# Fitting a minibinder to the aromatic surface of a Dps family protein

A tryptophan sits on a helix of a ferritin Dps family protein from unclassified Candidatus Dependentiae, with a phenylalanine one turn before it and a tyrosine one turn after. This surface is the target for a 75-residue minibinder with three helices. Every structure and binding outcome here is computed, and none is measured.

Target sequence: MNLLEGIIMIKNKTLEIVDIDVKLLIDKLTTAFADEWMAAYQYWLGAKLARGPLRSEIAAELMVHYEEEISHATLLADRILQLGGDLRMFPHDWKRFGSCDYDAITNVQMLSVLQENLKGEQCAIAFYNDLLKMVQGKDFATQAIIMKILSDEIEHEQDIIQFLEDISA

Starting binder: MDERLAEAAELQMDIFGDAMEELAEEYPDMSSEEFYRKMKELFIESLEELERRLREDEDFSEDEVDDIMERLLER

In silico complex, binder last:
Amino acid sequence: MNLLEGIIMIKNKTLEIVDIDVKLLIDKLTTAFADEWMAAYQYWLGAKLARGPLRSEIAAELMVHYEEEISHATLLADRILQLGGDLRMFPHDWKRFGSCDYDAITNVQMLSVLQENLKGEQCAIAFYNDLLKMVQGKDFATQAIIMKILSDEIEHEQDIIQFLEDISA
Amino acid sequence: MDERLAEAAELQMDIFGDAMEELAEEYPDMSSEEFYRKMKELFIESLEELERRLREDEDFSEDEVDDIMERLLER
Repeated sequence: MNLLEGIIMIKNKTLEIVDIDVKLLIDKLTTAFADEWMAAYQYWLGAKLARGPLRSEIAAELMVHYEEEISHATLLADRILQLGGDLRMFPHDWKRFGSCDYDAITNVQMLSVLQENLKGEQCAIAFYNDLLKMVQGKDFATQAIIMKILSDEIEHEQDIIQFLEDISA
Repeated sequence: MDERLAEAAELQMDIFGDAMEELAEEYPDMSSEEFYRKMKELFIESLEELERRLREDEDFSEDEVDDIMERLLER
């Protein structure tokens, strides 16, 4: 079955209230989905591998961020499917579809781990802010999802900045 | 050592990705929620397969694999 033909044939109220090119919207949400999984993996690796000051406290928080990124990926996946998108994208594809550069943790020192996490959060904040501007007033259901995710990413950035200040006397 | 951890992490992602592709082929009609639940399970399960592959890899010593797995599994 051709997904694009399926979208055209199966019009419903969910699609009727979206005042944006649905294919473009699905592409942006798919990019976000890939980024969220890559961010989740980076947080998980950091939590497991990082060494240095405040390890126990910081690792616990990185695990919380990991779980929140998985929650974000789920919100995005559900929305993609509601819009008629295809979610059968595999982990091997995430780097190709993502817009943020999530490098594997290769330096386990806490400073390096947190710097990689910060880079990812700042990219995510920029991406979600732009996506929010694209959908505001045009797709309220997506707007609500993106507002929640953006708020969470801002909190993540604040947490990481605080940890960086705490370990950098 | 950090180079070895990076190599192991890349291998884990390959194992995870292969498992997800296999899941999708075996269950083409699986719901999105079931797919994500399985994705999380397979992510954890990939660590068991990672250990097996690292111990079979001539480039990794037993001490290196022990250290890697201790860190990843908190043993």

That tryptophan is the target's Trp37, initially touched by the binder's Phe16, Tyr36 and Met39. Each variant is compared with the parent sequence, meaning the best design so far.

## Gln12Glu, Gly17Ser and Tyr36Phe

The binder's Gln12 hydrogen-bonds to target Tyr41 and touches Trp44, while Gly17 only grazes the surface. Tyr36 rests against the target's Phe33, Trp37, Ala77 and Leu87. The binder bearing Gln12Glu, Gly17Ser and Tyr36Phe is predicted to perform like the parent sequence, which stays.

Ser17 gains hydrogen bonding to target His92, but Glu12 loses the bond to Tyr41 and Phe36 leaves Trp37. Gains and losses may cancel.

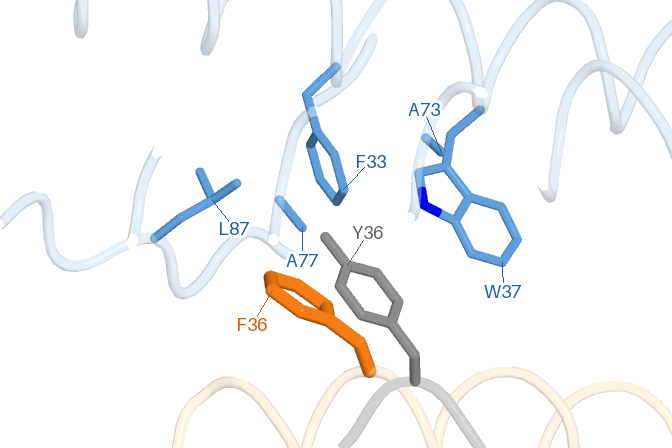
Tyr36Phe, with the old side chain in gray, the new one in orange, and target residues including Phe33, Trp37 and Leu87 in blue. Each close-up shows one of several predicted models, with close polar atoms joined by dashes; the text goes by what most predictions agree on, which may be fewer bonds.

## Tyr36Met

This change replaces the binder's ring beside target Phe33 and Trp37 with a flexible chain. Under the Tyr36Met variant, interaction with the target is expected to be about the same, so the parent sequence remains.

Met36 touches the target's Phe33, Ala73 and Ala77, giving up Trp37 and Leu87. This patch seems to accept a nonpolar side chain without requiring a ring.

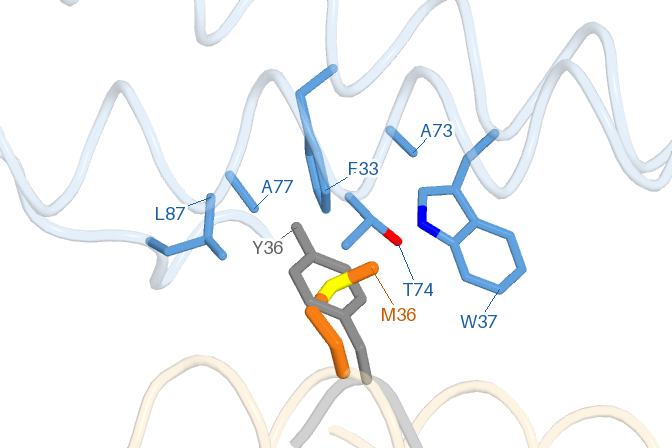
Tyr36Met beside the target's Phe33, Trp37, Ala73 and Ala77.

## Met13Leu, Ser32Gln and Met39Gln

The binder's Met13 lies against target Tyr41 and Trp94, Ser32 against Leu81, and Met39 against Trp37 and Trp94. Swapping in Met13Leu, Ser32Gln and Met39Gln gives a stronger predicted binder, which becomes the parent sequence.

Gln32 hydrogen-bonds to target Asp86 and the backbone of Leu87, while Leu13 and Gln39 both lose Trp94 in this model. The longer polar reach at position 32 may help, but its effect cannot be separated from the others.

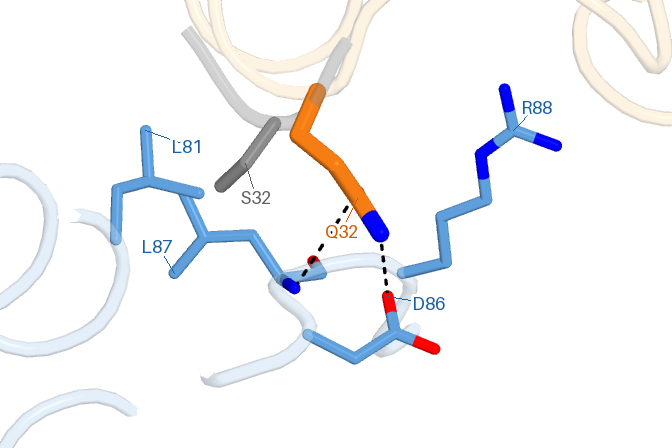
Ser32Gln near target Leu81, Asp86 and Leu87, with the old binder laid onto the new pose.

## Gln12His and Phe16Trp

On the binder's first helix, Gln12 meets target Tyr41 and Trp44, and Phe16 sits among Trp37, Pro91 and Trp94. The binder bearing Gln12His and Phe16Trp outperforms the parent sequence in the prediction, and both changes carry forward.

His12 keeps the hydrogen bond to Tyr41 and also leans against it. Trp16 has the same partners as the phenylalanine. More ring surface plausibly suits this aromatic patch, though either change could be responsible.

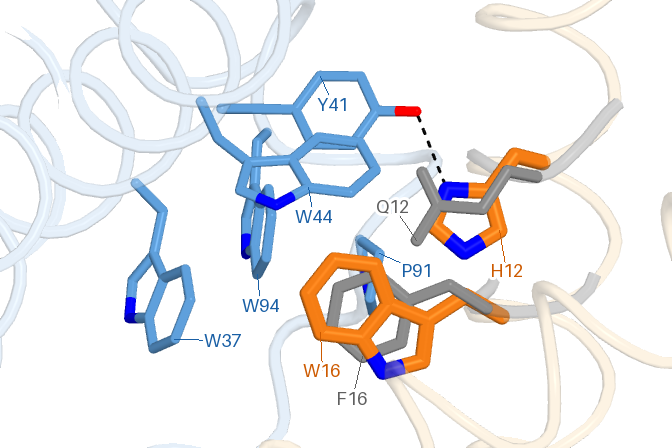
Phe16Trp and Gln12His with target Trp37, Tyr41, Trp44, Pro91 and Trp94.

## Asp2Gly

Near the binder's N-terminus, Asp2 touches the target loop from Thr106 to Val108 and hydrogen-bonds to the Val108 backbone. Under the Asp2Gly variant, the modelled interaction is favoured, and the change is kept.

Gly2 only brushes the loop, while binder Leu13 gains a contact with target Met38. The local contacts do not explain the improvement.

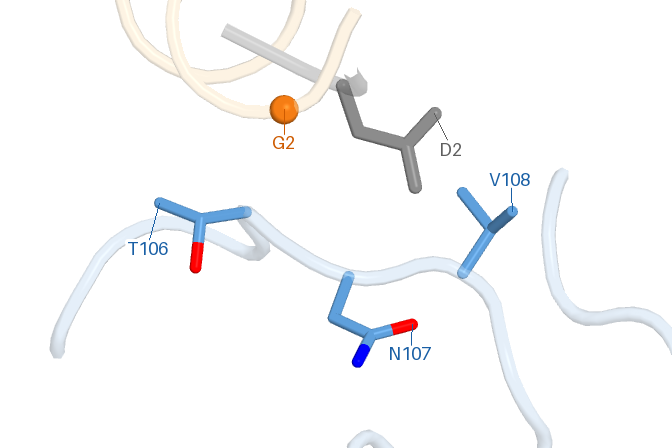
Asp2Gly beside the target's Thr106, Asn107 and Val108.

## Gly17Ile and Leu72Ile

The binder's Gly17 skims target Phe90, Pro91 and His92. On its third helix, Leu72 nestles against target Trp44, Lys48 and Leu49. Swapping in Gly17Ile and Leu72Ile leaves a far weaker predicted binder, and neither is kept.

The model cannot place this variant reliably, so there are no new contacts to interpret. Isoleucine branches next to the backbone and might crowd either position.

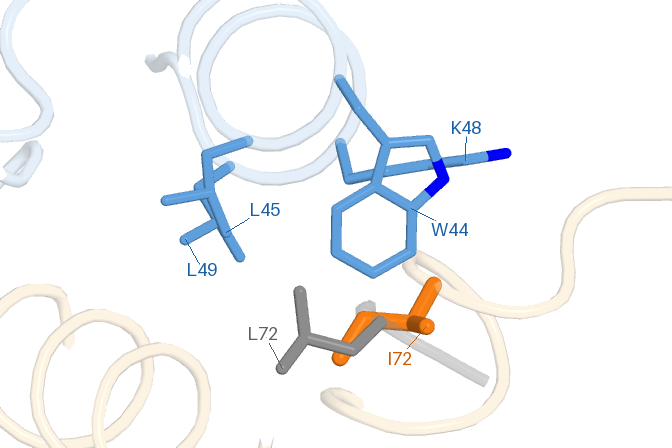
Leu72Ile with the target's Trp44, Leu45, Lys48 and Leu49.

## Leu47Phe

Leu47, on the binder's second helix, rests on target Trp44. The binder bearing Leu47Phe is predicted to underperform the parent sequence and is set aside.

Phe47 still touches Trp44, but binder Leu13 loses target Met38 and Trp94, and binder Leu72 loses Leu49. Although other contacts form, the larger ring may shift how the helices sit.

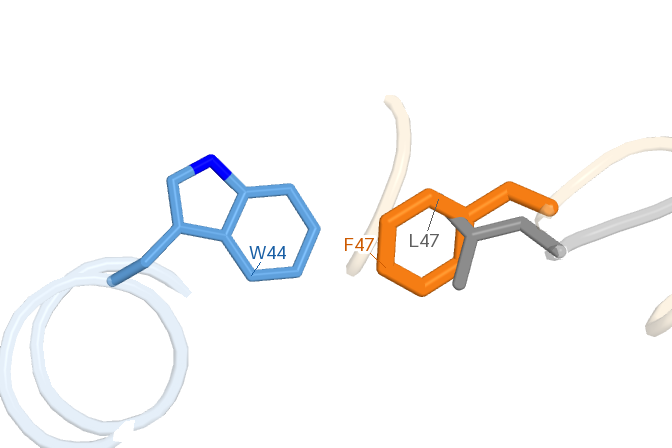
Leu47Phe next to the target's Trp44.

## Ala24Arg

The binder's Ala24 touches Phe90 in a target loop. Under the Ala24Arg variant, the computed interaction is essentially unaffected, and alanine stays.

Arg24 lies against target Arg88 instead, bringing positive charges together. Their repulsion may offset whatever the longer side chain adds in contact.

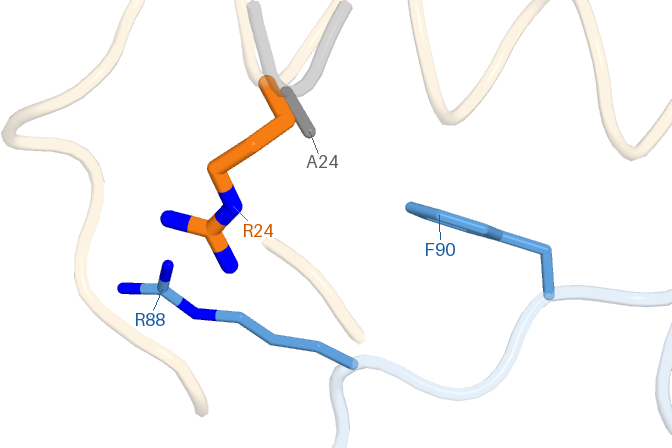
Ala24Arg with the target's Arg88 and Phe90.

## Leu13Gln and Tyr36Met

The binder's Leu13 now touches target Met38, Tyr41 and Trp94, while Tyr36 meets Phe33 and hydrogen-bonds to Trp37 and Thr74. Swapping in Leu13Gln and Tyr36Met is predicted to leave an about equally good binder, so the parent sequence holds.

Gln13 retains Tyr41 and Trp94. Met36 keeps the tyrosine's neighbours and adds target Ala73, suggesting that the lost hydrogen bonds are dispensable.

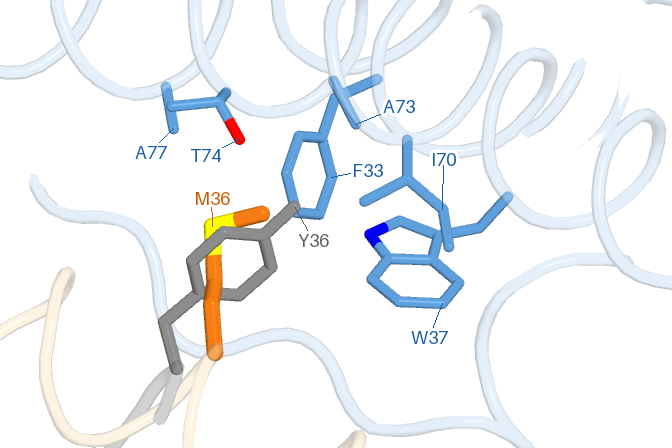
Tyr36Met among the target's Phe33, Trp37, Ala73 and Thr74.

## Leu72Arg

Here a charge replaces the binder leucine that contacts target Trp44, Lys48 and Leu49. Under the Leu72Arg variant, the predicted interaction is strongly disfavoured, and leucine stays.

Arg72 holds on to Trp44 alone. The likely cost is lost nonpolar packing, perhaps compounded by a positive charge near the target's Lys48.

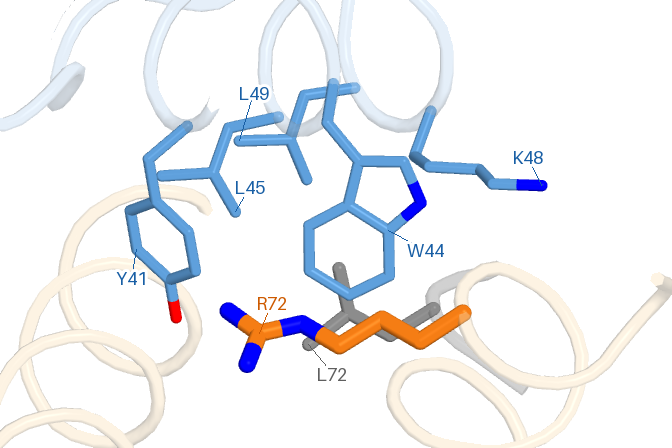
Leu72Arg with target residues including Trp44, Lys48 and Leu49.

## Leu13Gln and Gln39Arg

The binder's Leu13 and Gln39 share target Trp94, and Gln39 also touches Pro91. The binder bearing Leu13Gln and Gln39Arg underperforms the parent sequence in the model and is dropped.

Gln13 again loses target Met38. Arg39 leaves its old partners for target Phe33 and Trp37, hydrogen-bonding to the backbone of Leu87 and Met89. Since Gln13 is tolerated alongside Met36, arginine is the likelier cause: its new bonds may not repay the cost of burying a charge.

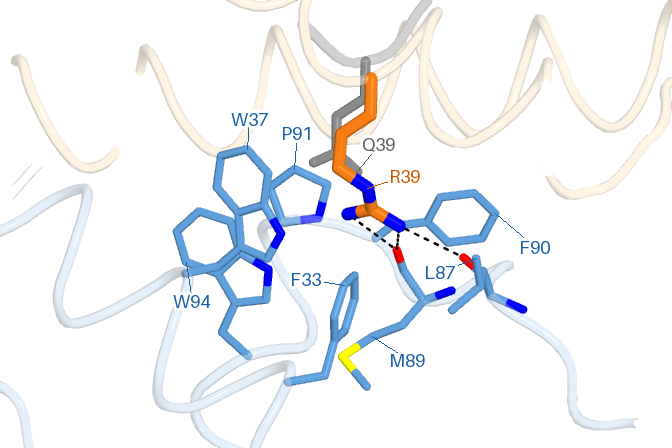
Gln39Arg amid target Phe33, Trp37, Leu87, Met89, Pro91 and Trp94.

## Ala6Gln, Gly17Ile and Phe35Lys

The binder's Ala6 and Gly17 make only glancing contact, whereas Phe35 lies on target Arg88 and Phe90. Swapping in Ala6Gln, Gly17Ile and Phe35Lys yields a weaker predicted binder, so none carries forward.

Gln6 hydrogen-bonds to the backbone of target Ile105, Ile17 touches Pro91, and Lys35 moves to Met89. Binder His12 also loses target Tyr41. Crowding at position 17 or removal of the ring at 35 could contribute.

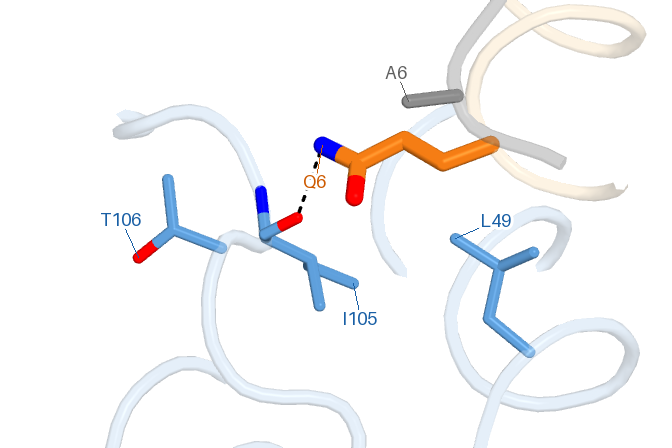
Ala6Gln near target Leu49, Ile105 and Thr106, with the old binder laid onto the new pose.

## Glu25Asp and Tyr36Met

The binder's Glu25 has no consistent partner, while Tyr36 contacts target Phe33, Trp37 and Thr74. The binder bearing Glu25Asp and Tyr36Met is predicted to outperform the parent sequence and replaces it.

Asp25 forms a salt bridge with target Arg88, and Met36 rests on Trp37. The earlier Met36 variants make little difference, which points toward the salt bridge, but Asp25 is not tested alone.

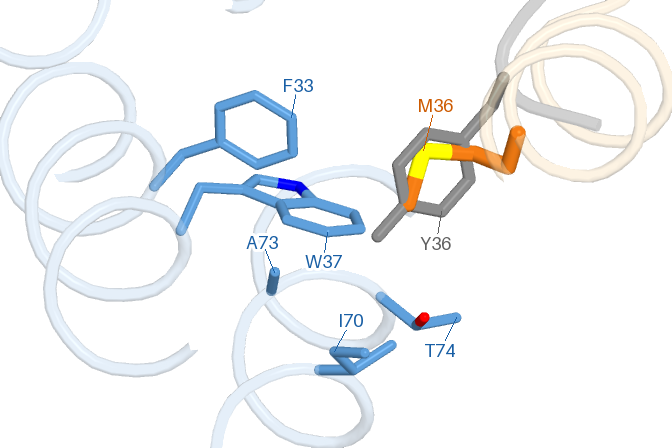
Tyr36Met with target Phe33, Trp37, Ile70, Ala73 and Thr74.

## His12Arg, Phe35Ile and Met36Tyr

The binder's His12 hydrogen-bonds to target Tyr41, Phe35 touches Phe90, and Met36 touches Trp37. With His12Arg, Phe35Ile and Met36Tyr together, interaction is expected to be strongly disfavoured, and the parent sequence stands.

Arg12 trades Tyr41 for target Trp44, and Ile35 scarcely reaches Phe90. Tyr36 hydrogen-bonds to target Thr74. Because earlier parents accommodate that tyrosine, the rings lost at 12 and 35 are the more plausible causes.

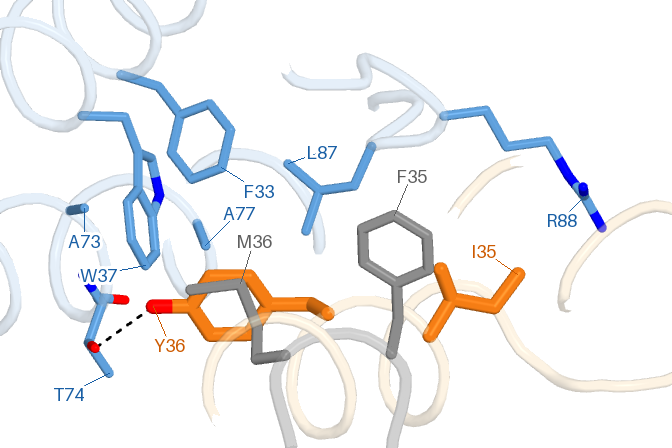
Met36Tyr and Phe35Ile near target Phe33, Trp37, Thr74, Leu87 and Arg88.

## Phe43Leu

Phe43, on the binder's second helix, leans on target Trp44. Swapping in Phe43Leu makes a stronger predicted binder, and the change is kept.

Leu43 retains Trp44 and adds target Tyr66. Elsewhere, binder His12 reaches Trp44, Trp16 regains Trp37, and Lys40 forms a salt bridge with target Glu67. The smaller side chain may let the helices settle more snugly.

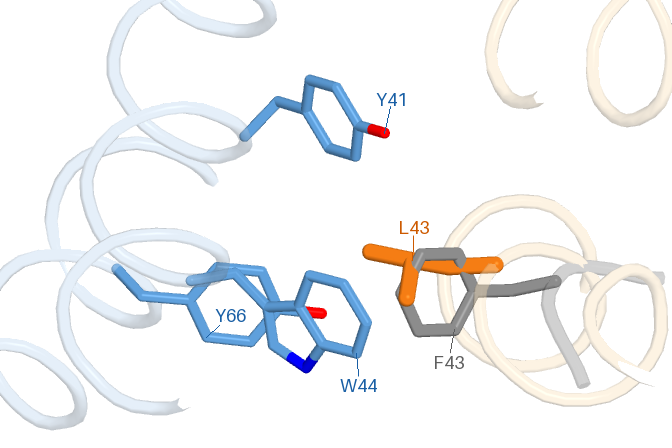
Phe43Leu beside the target's Tyr41, Trp44 and Tyr66.

## What this target wants from a binder

The Phe43Leu variant is the best overall, with far better predicted binding than the start. It also carries Asp2Gly, Gln12His, Met13Leu, Phe16Trp, Glu25Asp, Ser32Gln, Tyr36Met and Met39Gln.

Final binder: MGERLAEAAELHLDIWGDAMEELADEYPDMSQEEFMRKQKELLIESLEELERRLREDEDFSEDEVDDIMERLLER

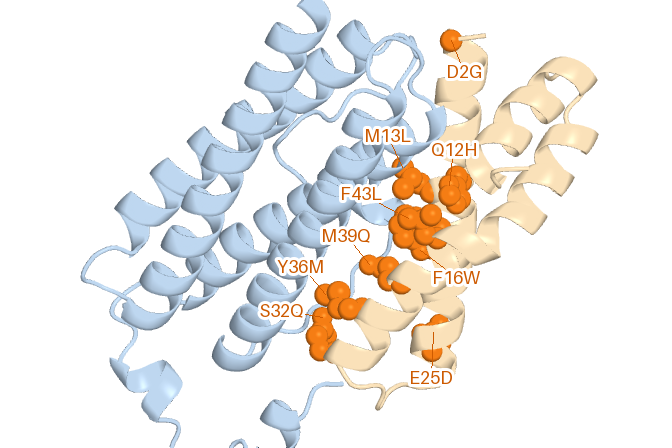
The final complex, with the target in pale blue, the binder in pale orange, and side chains that differ from the start as orange spheres.

The predictions favour covering the target's Trp37, Tyr41, Pro91 and Trp94 with uncharged side chains: here a hydrogen-bonding histidine at binder position 12, leucine at 13, tryptophan at 16 and glutamine at 39. Around target Trp44 they favour leucines at 43, 47 and 72, each supported by a single change. Position 36 accepts methionine or an aromatic ring.

At the edges, the favoured design has phenylalanine at 35 against target Phe90 and acidic residues at 21 and 25 beside Arg88, though their individual contributions are uncertain. Glycine is preferred to aspartate at 2.

The predictions argue against phenylalanine at 43 or 47 and especially arginine at 72. More tentatively, because these changes come in combinations, they also disfavour isoleucine at 17, 35 or 72 and positive charges at 12, 35 or 39.